The target was a VOC family protein from Pseudomonadota.

Target sequence: MLSYVTFGVSDLASAREFYASLLSELDARPLLEMDRIIFFGQSMNKPMLAICIPFNKEPAAPGNGTMVAISPGSKELVDALYHKAIALGASCDGAPGQRIPGKFYGAYVRDADGNKIAFSHFG

Starting nanobody, numbered sequentially along its chain: QVQLVESGGGLVQPGGSLRLSCAASGFTFSDFTMAWFRQAPGKEREGVSWLSSDGGRATYVDSVKDRFTISRHNANNTVYLQMNMLKPEDTAIYYCAAFGLDERGGGQKIISYWGQGTQVTVSS

Modelled complex:
Amino acid sequence: MLSYVTFGVSDLASAREFYASLLSELDARPLLEMDRIIFFGQSMNKPMLAICIPFNKEPAAPGNGTMVAISPGSKELVDALYHKAIALGASCDGAPGQRIPGKFYGAYVRDADGNKIAFSHFG
Amino acid sequence: QVQLVESGGGLVQPGGSLRLSCAASGFTFSDFTMAWFRQAPGKEREGVSWLSSDGGRATYVDSVKDRFTISRHNANNTVYLQMNMLKPEDTAIYYCAAFGLDERGGGQKIISYWGQGTQVTVSS
Repeated sequence: MLSYVTFGVSDLASAREFYASLLSELDARPLLEMDRIIFFGQSMNKPMLAICIPFNKEPAAPGNGTMVAISPGSKELVDALYHKAIALGASCDGAPGQRIPGKFYGAYVRDADGNKIAFSHFG
Repeated sequence: QVQLVESGGGLVQPGGSLRLSCAASGFTFSDFTMAWFRQAPGKEREGVSWLSSDGGRATYVDSVKDRFTISRHNANNTVYLQMNMLKPEDTAIYYCAAFGLDERGGGQKIISYWGQGTQVTVSS
């Protein structure tokens, strides 16, 4: 269904290091690296997360209401990814917790450019 | 018509060196990220190295880091891969690739061109 989703970033090298380190916990890695866009994923035939510097050189900005949710596979992995993201320099936008009893456990961070990432587990 | 033609492959002993070349035509070479991919028997094609359109940023997969060097000559429409300290696991068909991004209409459409490949075999 989804091919890829793109986050705008202001510094491709810094964002590459952040996402390569964070997403390695999911066996995801840089799959295609271009001048202004890098695609991360497990393989090119599965959904990917891309980071991109805007072509027009205007500052990157997150879309209001836009969020990418990542499913790590357990509540423990949600916690681990949240804390790793914080250690890598992300800001907290919602600490790990049971958001809906018995149905949804989630954590939320923003990267250096304000892009919102959820780590989510249904259960 | 776009063409990417690889050359410089061959048989080499472990620890040896090869230099791959890729001659490009049919597109504006200086606008494209150039890359080398490889495919070993029975495995998926994998990225090896990428070089920005102006040649200023090179990246490498960890397994070839410090052994391989990508470079380009935009005036000659050519990209190179210097391969040193070759190991048997480097045996593969090596493909030259070019990647561009068409951003018209706010889209980010990937344009890709691929060569036919050149065989590199590292064996005693």

Every structure and binding effect described here is a computed prediction, at best a reasonable guess, and none was measured.

Round 1 made the change S53K in the binder's CDR2, and predicted affinity fell relative to the starting design, the current lead. Ser53 had hydrogen-bonded to the target's Asp35 through both backbone and side chain. Lysine lay against Asp35 and formed a salt bridge instead, while the binder's Thr33 lost its bond to the Asp35 backbone. An exposed charge pair may have been poor compensation for short, well-placed hydrogen bonds.

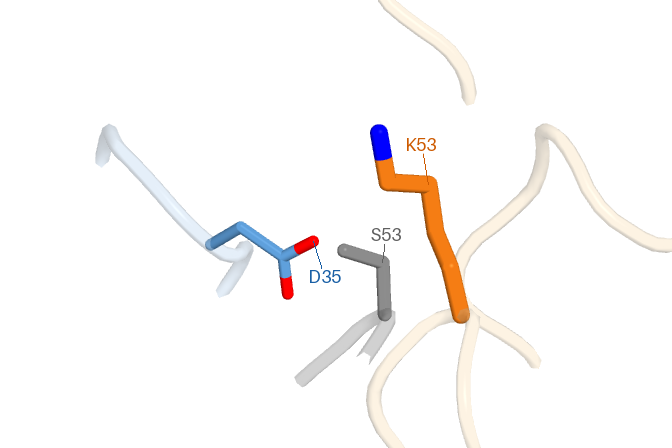
S53K beside Asp35, with the old side chain in gray, the new one in orange and the target's residues in blue. Each close-up shows one of several predicted models, with close polar atoms joined by dashes; the description keeps to bonds found in a majority of the models.

Round 2 tried S53G, and this variant was predicted to associate far less readily than the current lead. It could not be placed on the target with confidence, leaving no new contacts to read. Glycine removes the hydroxyl that met the target's Asp35 and loosens the backbone, either of which could have mattered.

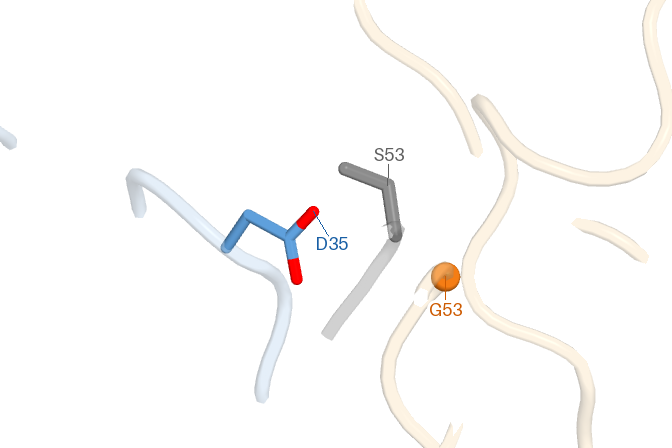
S53G and the target's Asp35.

For G100R, the CDR3 change in round 3, we'd expect binding on par with the current lead's. Like glycine, arginine only grazed the target's Met34, so the long side chain apparently found room but nothing useful to do. The binder's Gln108 lost its backbone hydrogen bond to the target's Tyr4 at no evident cost. The change was not kept.

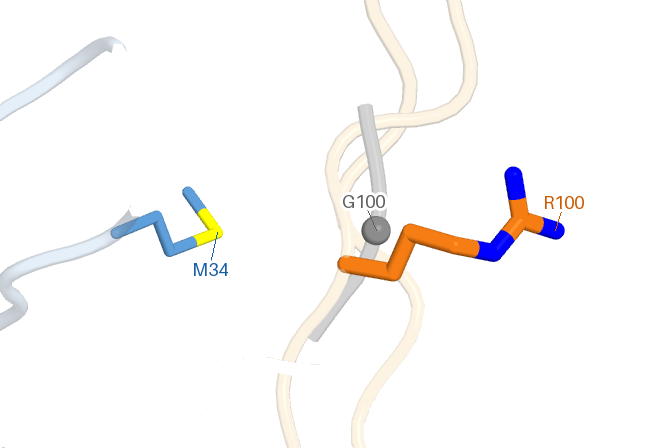
G100R and the target's Met34.

Round 4 brought E103G, also in CDR3, and predicted affinity dropped sharply. Glu103 had formed a salt bridge with the target's Arg36 and rested against Phe55. Glycine can do neither, and no reliable complex emerged, which suggests that the glutamate helped anchor the loop.

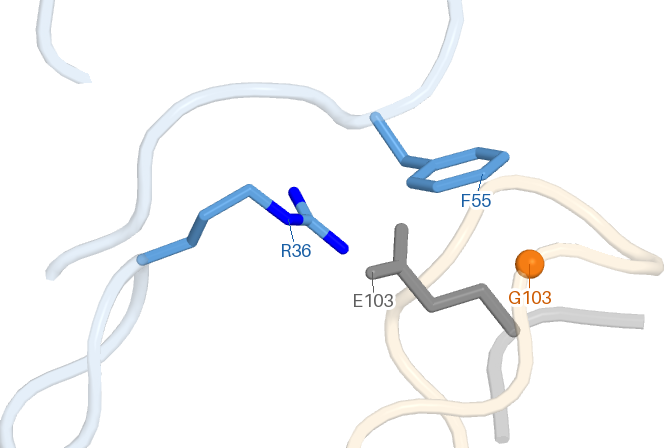
E103G with the target's Arg36 and Phe55.

Round 5 combined T59I in CDR2 with G100P in CDR3, and the variant was predicted to associate much less readily than the current lead. Its position on the target was uncertain. Thr59 had touched and hydrogen-bonded to the target's Glu33, a bond that isoleucine's side chain cannot make, while proline would constrain the backbone near the target's Met34. This round alone could not apportion the blame.

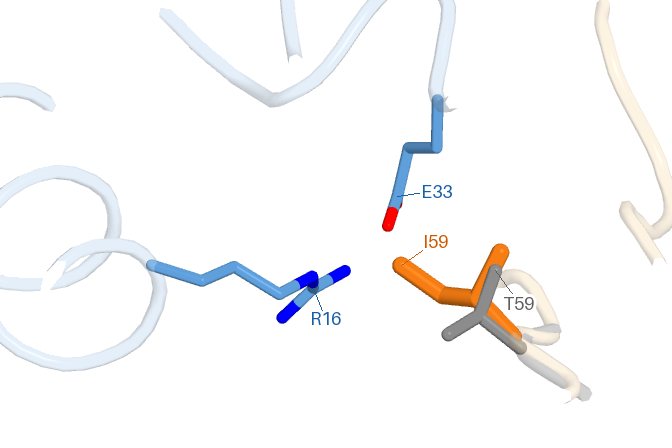
T59I, laid onto the earlier design's pose, with the target's Arg16 and Glu33.

For L101E in round 6, we'd expect binding about as strong as the current lead's. This CDR3 leucine had sat against the target's Met34 and Ile37, whereas glutamate paired with Arg36, displacing the salt bridge from the binder's Glu103. The binder's Ile110 moved from the target's Leu32 to Met34, and Gln108 again lost its bond to Tyr4. The loop seems merely to have redistributed its contacts, and the change was set aside.

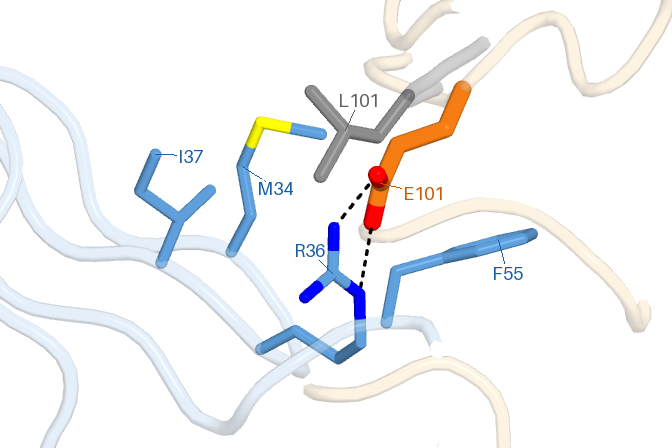
L101E among the target's Met34, Arg36, Ile37 and Phe55.

Round 7 paired S52F in CDR2 with Q108R in CDR3, and computed affinity was far below the current lead's. Ser52 had only brushed the target's Asp35, and Gln108 had bonded to Tyr4 through its backbone. A bulky ring could have crowded CDR2, or a new positive charge could have disturbed CDR3, but with no trustworthy pose and no separate tests, the cause stayed open.

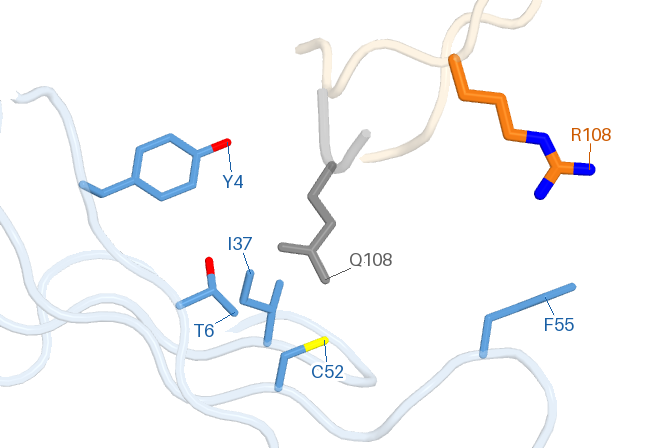
Q108R, laid onto the earlier design's pose, with the target's Tyr4, Thr6, Ile37, Cys52 and Phe55.

Round 8 introduced R57F in CDR2, a variant predicted to associate far less readily than the current lead. Arg57 had made only glancing contact with the target's Leu12 and Asp35, yet phenylalanine left the binder without a dependable placement. Such light contacts do not explain so large a loss, although the positive charge may have suited this acidic stretch of the target.

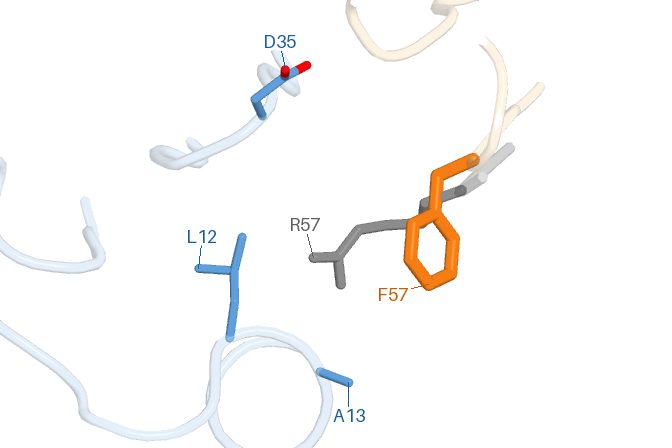
R57F with the target's Leu12, Ala13 and Asp35.

For T33V, the CDR1 change in round 9, we'd expect much stronger binding than the current lead's. Thr33 had touched the target's Met34 and hydrogen-bonded to the backbone and side chain of Asp35. Valine, similar in shape but with a methyl replacing the hydroxyl, nestled against Leu32, Glu33 and Met34, and the whole binder shifted.

In the new pose, the binder's Ser53 gave up Asp35 for a backbone-to-backbone hydrogen bond with the target's Glu33. The binder's Ser52 came to lie against Glu33 as Trp50 left it, and Arg57 approached the target's Arg16, a potentially repulsive pairing. A nonpolar residue at position 33 apparently allowed a better seat along this strand, enough to outweigh the lost bonds. The T33V design became the current lead.

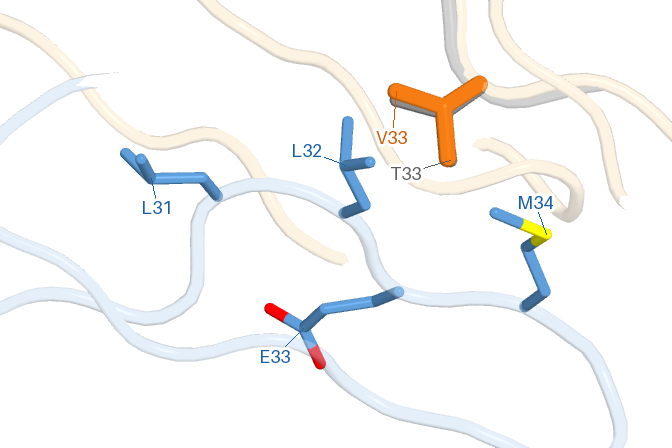
T33V, with the old binder laid onto the new pose, beside the target's Leu31, Leu32, Glu33 and Met34.

Round 10 tested F99W in CDR3, and predicted affinity fell steeply against the current lead. In the shifted pose, Phe99 lay against the target's Leu32 and Met44. Tryptophan gave no convincing complex, perhaps because its larger ring did not fit the space that phenylalanine filled.

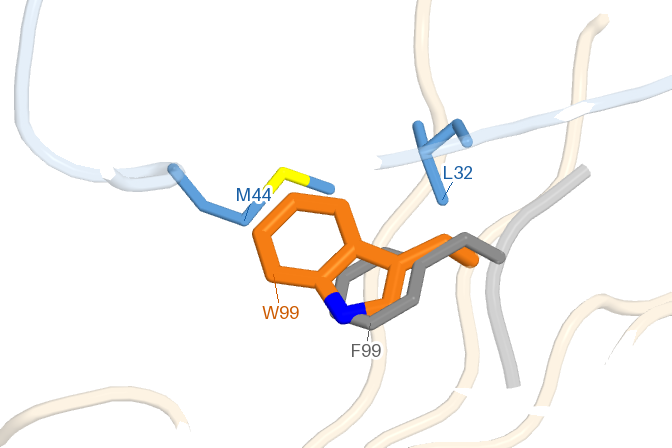
F99W with the target's Leu32 and Met44.

Round 11 made T59D, and the variant was predicted to associate much less readily than the current lead. The binder's Thr59 by then rested on the target's Arg29 and hydrogen-bonded to the backbone of Pro30. Aspartate might look like a natural partner for arginine, but no well-defined pose resulted. It normally cannot donate a hydrogen bond as threonine's hydroxyl does, and may have been repelled by the backbone carbonyl.

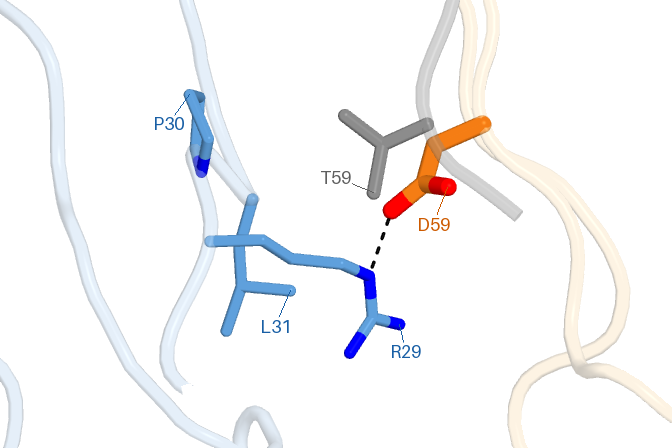
T59D with the target's Arg29, Pro30 and Leu31.

For F99S in round 12, we'd expect far weaker binding than the current lead's. Serine is too small and polar to replace the ring against the target's Leu32 and Met44, and the binder's placement was again unresolved. Together with round 10, this suggested that the site needs a hydrophobic side chain of close to phenylalanine's size.

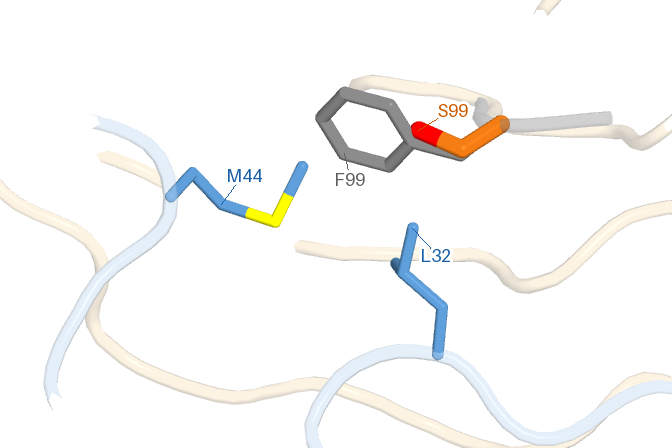
F99S, laid onto the earlier design's pose, with the target's Leu32 and Met44.

Round 13 applied G100P by itself, and predicted affinity decreased greatly, with no reliable pose. Gly100 hardly met the target's Met34, so lost contact was an unlikely cause. Since arginine had been tolerated here, albeit in the earlier pose, proline's rigid backbone and missing amide hydrogen were likelier culprits than its bulk. It may also have sufficed to cause the loss in round 5.

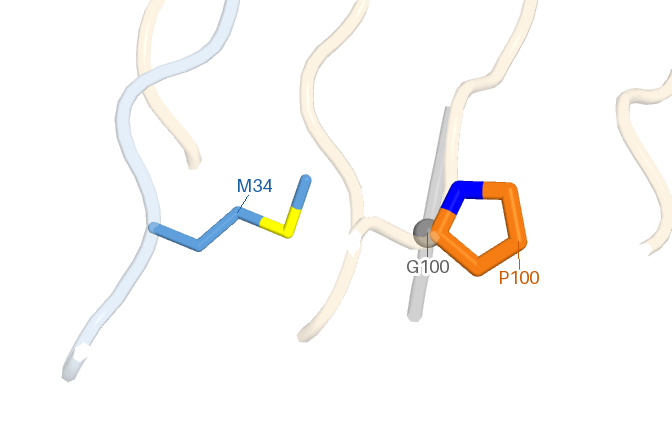
G100P, laid onto the earlier design's pose, with the target's Met34.

Round 14 joined S53N in CDR2 with L101F in CDR3, and the variant was predicted to associate more readily than the current lead. Asn53 kept the backbone pairing with the target's Glu33 and added a hydrogen bond to Asp35, plausibly through its longer reach. Leu101 had touched only the target's Ile37 in this pose, whereas phenylalanine spread across Tyr4, Met34, Ile37 and Phe39, a patch well suited to an aromatic ring. Neither change was tested alone, so neither could claim the gain. Both were carried forward with T33V.

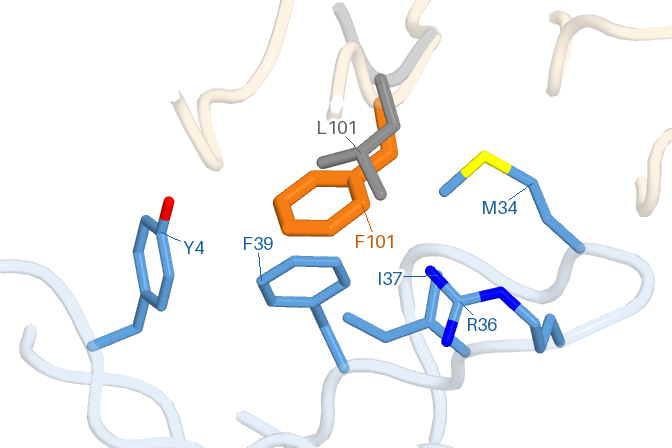
L101F among the target's Tyr4, Met34, Arg36, Ile37 and Phe39.

For G100P, retried on this background in round 15, we'd expect much weaker binding than the current lead's. The glycine had still only skimmed the target's Met34, and proline once more left the complex uncertain. The neighboring phenylalanine did not rescue it, consistent with a problem in the loop's backbone.

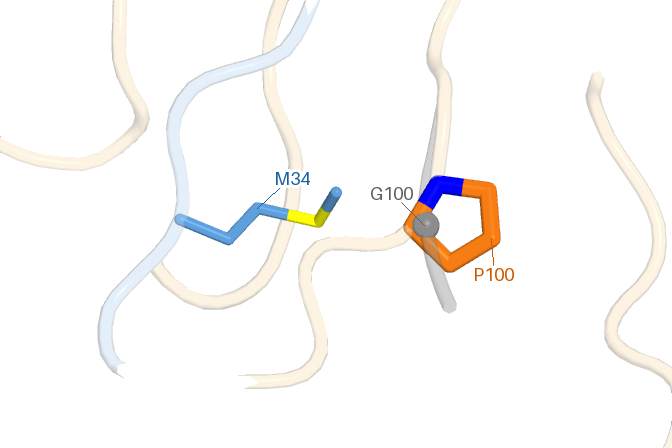
G100P, laid onto the earlier design's pose, beside the target's Met34.

The best design overall carried T33V, S53N and L101F. It was predicted to bind far better than the starting nanobody, with moderate confidence in the modelled interface.

Its sequence was: QVQLVESGGGLVQPGGSLRLSCAASGFTFSDFVMAWFRQAPGKEREGVSWLSNDGGRATYVDSVKDRFTISRHNANNTVYLQMNMLKPEDTAIYYCAAFGFDERGGGQKIISYWGQGTQVTVSS

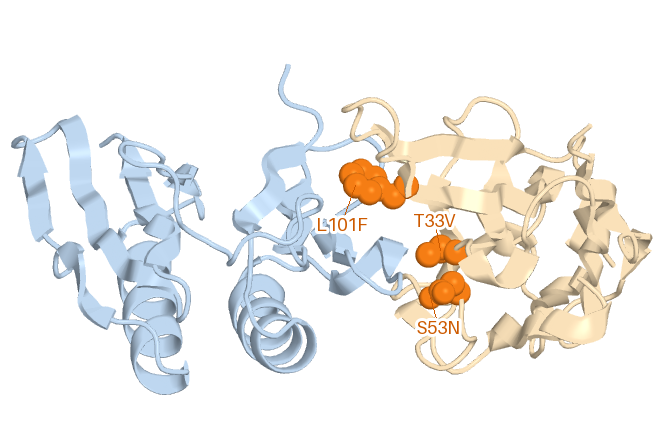
The whole final complex, with the target in pale blue, the binder in pale orange and the side chains that differ from the start as orange spheres.

On this target, the predictions favor a hydrophobic core built around the target's Leu32 and Met34. On the binder, that means a small nonpolar valine at position 33 and phenylalanine at 99, against the target's Leu32 and Met44. Phenylalanine at 101 suits the patch of Tyr4, Met34, Ile37 and Phe39, though its gain was seen only alongside Asn53. The binder's Phe37, Trp50 and Ile110 extended this core in the model but were never varied.

Around the core, the predictions favor well-placed polar groups: a neutral hydrogen-bonding residue at binder position 53 for the target's Glu33 backbone and Asp35, threonine at 59 for the Pro30 backbone, and an acid at 103 for Arg36. Arg57 appears worth keeping, since it formed a salt bridge with the target's Glu33 in the final model despite lying near Arg16. They disfavor proline at 100, tryptophan or serine at 99, glycine at 53 or 103, and phenylalanine at 57. They also argue against adding a charge simply because an opposite one lies nearby, since Lys53 and Asp59 both lowered predicted affinity and Glu101 gained nothing.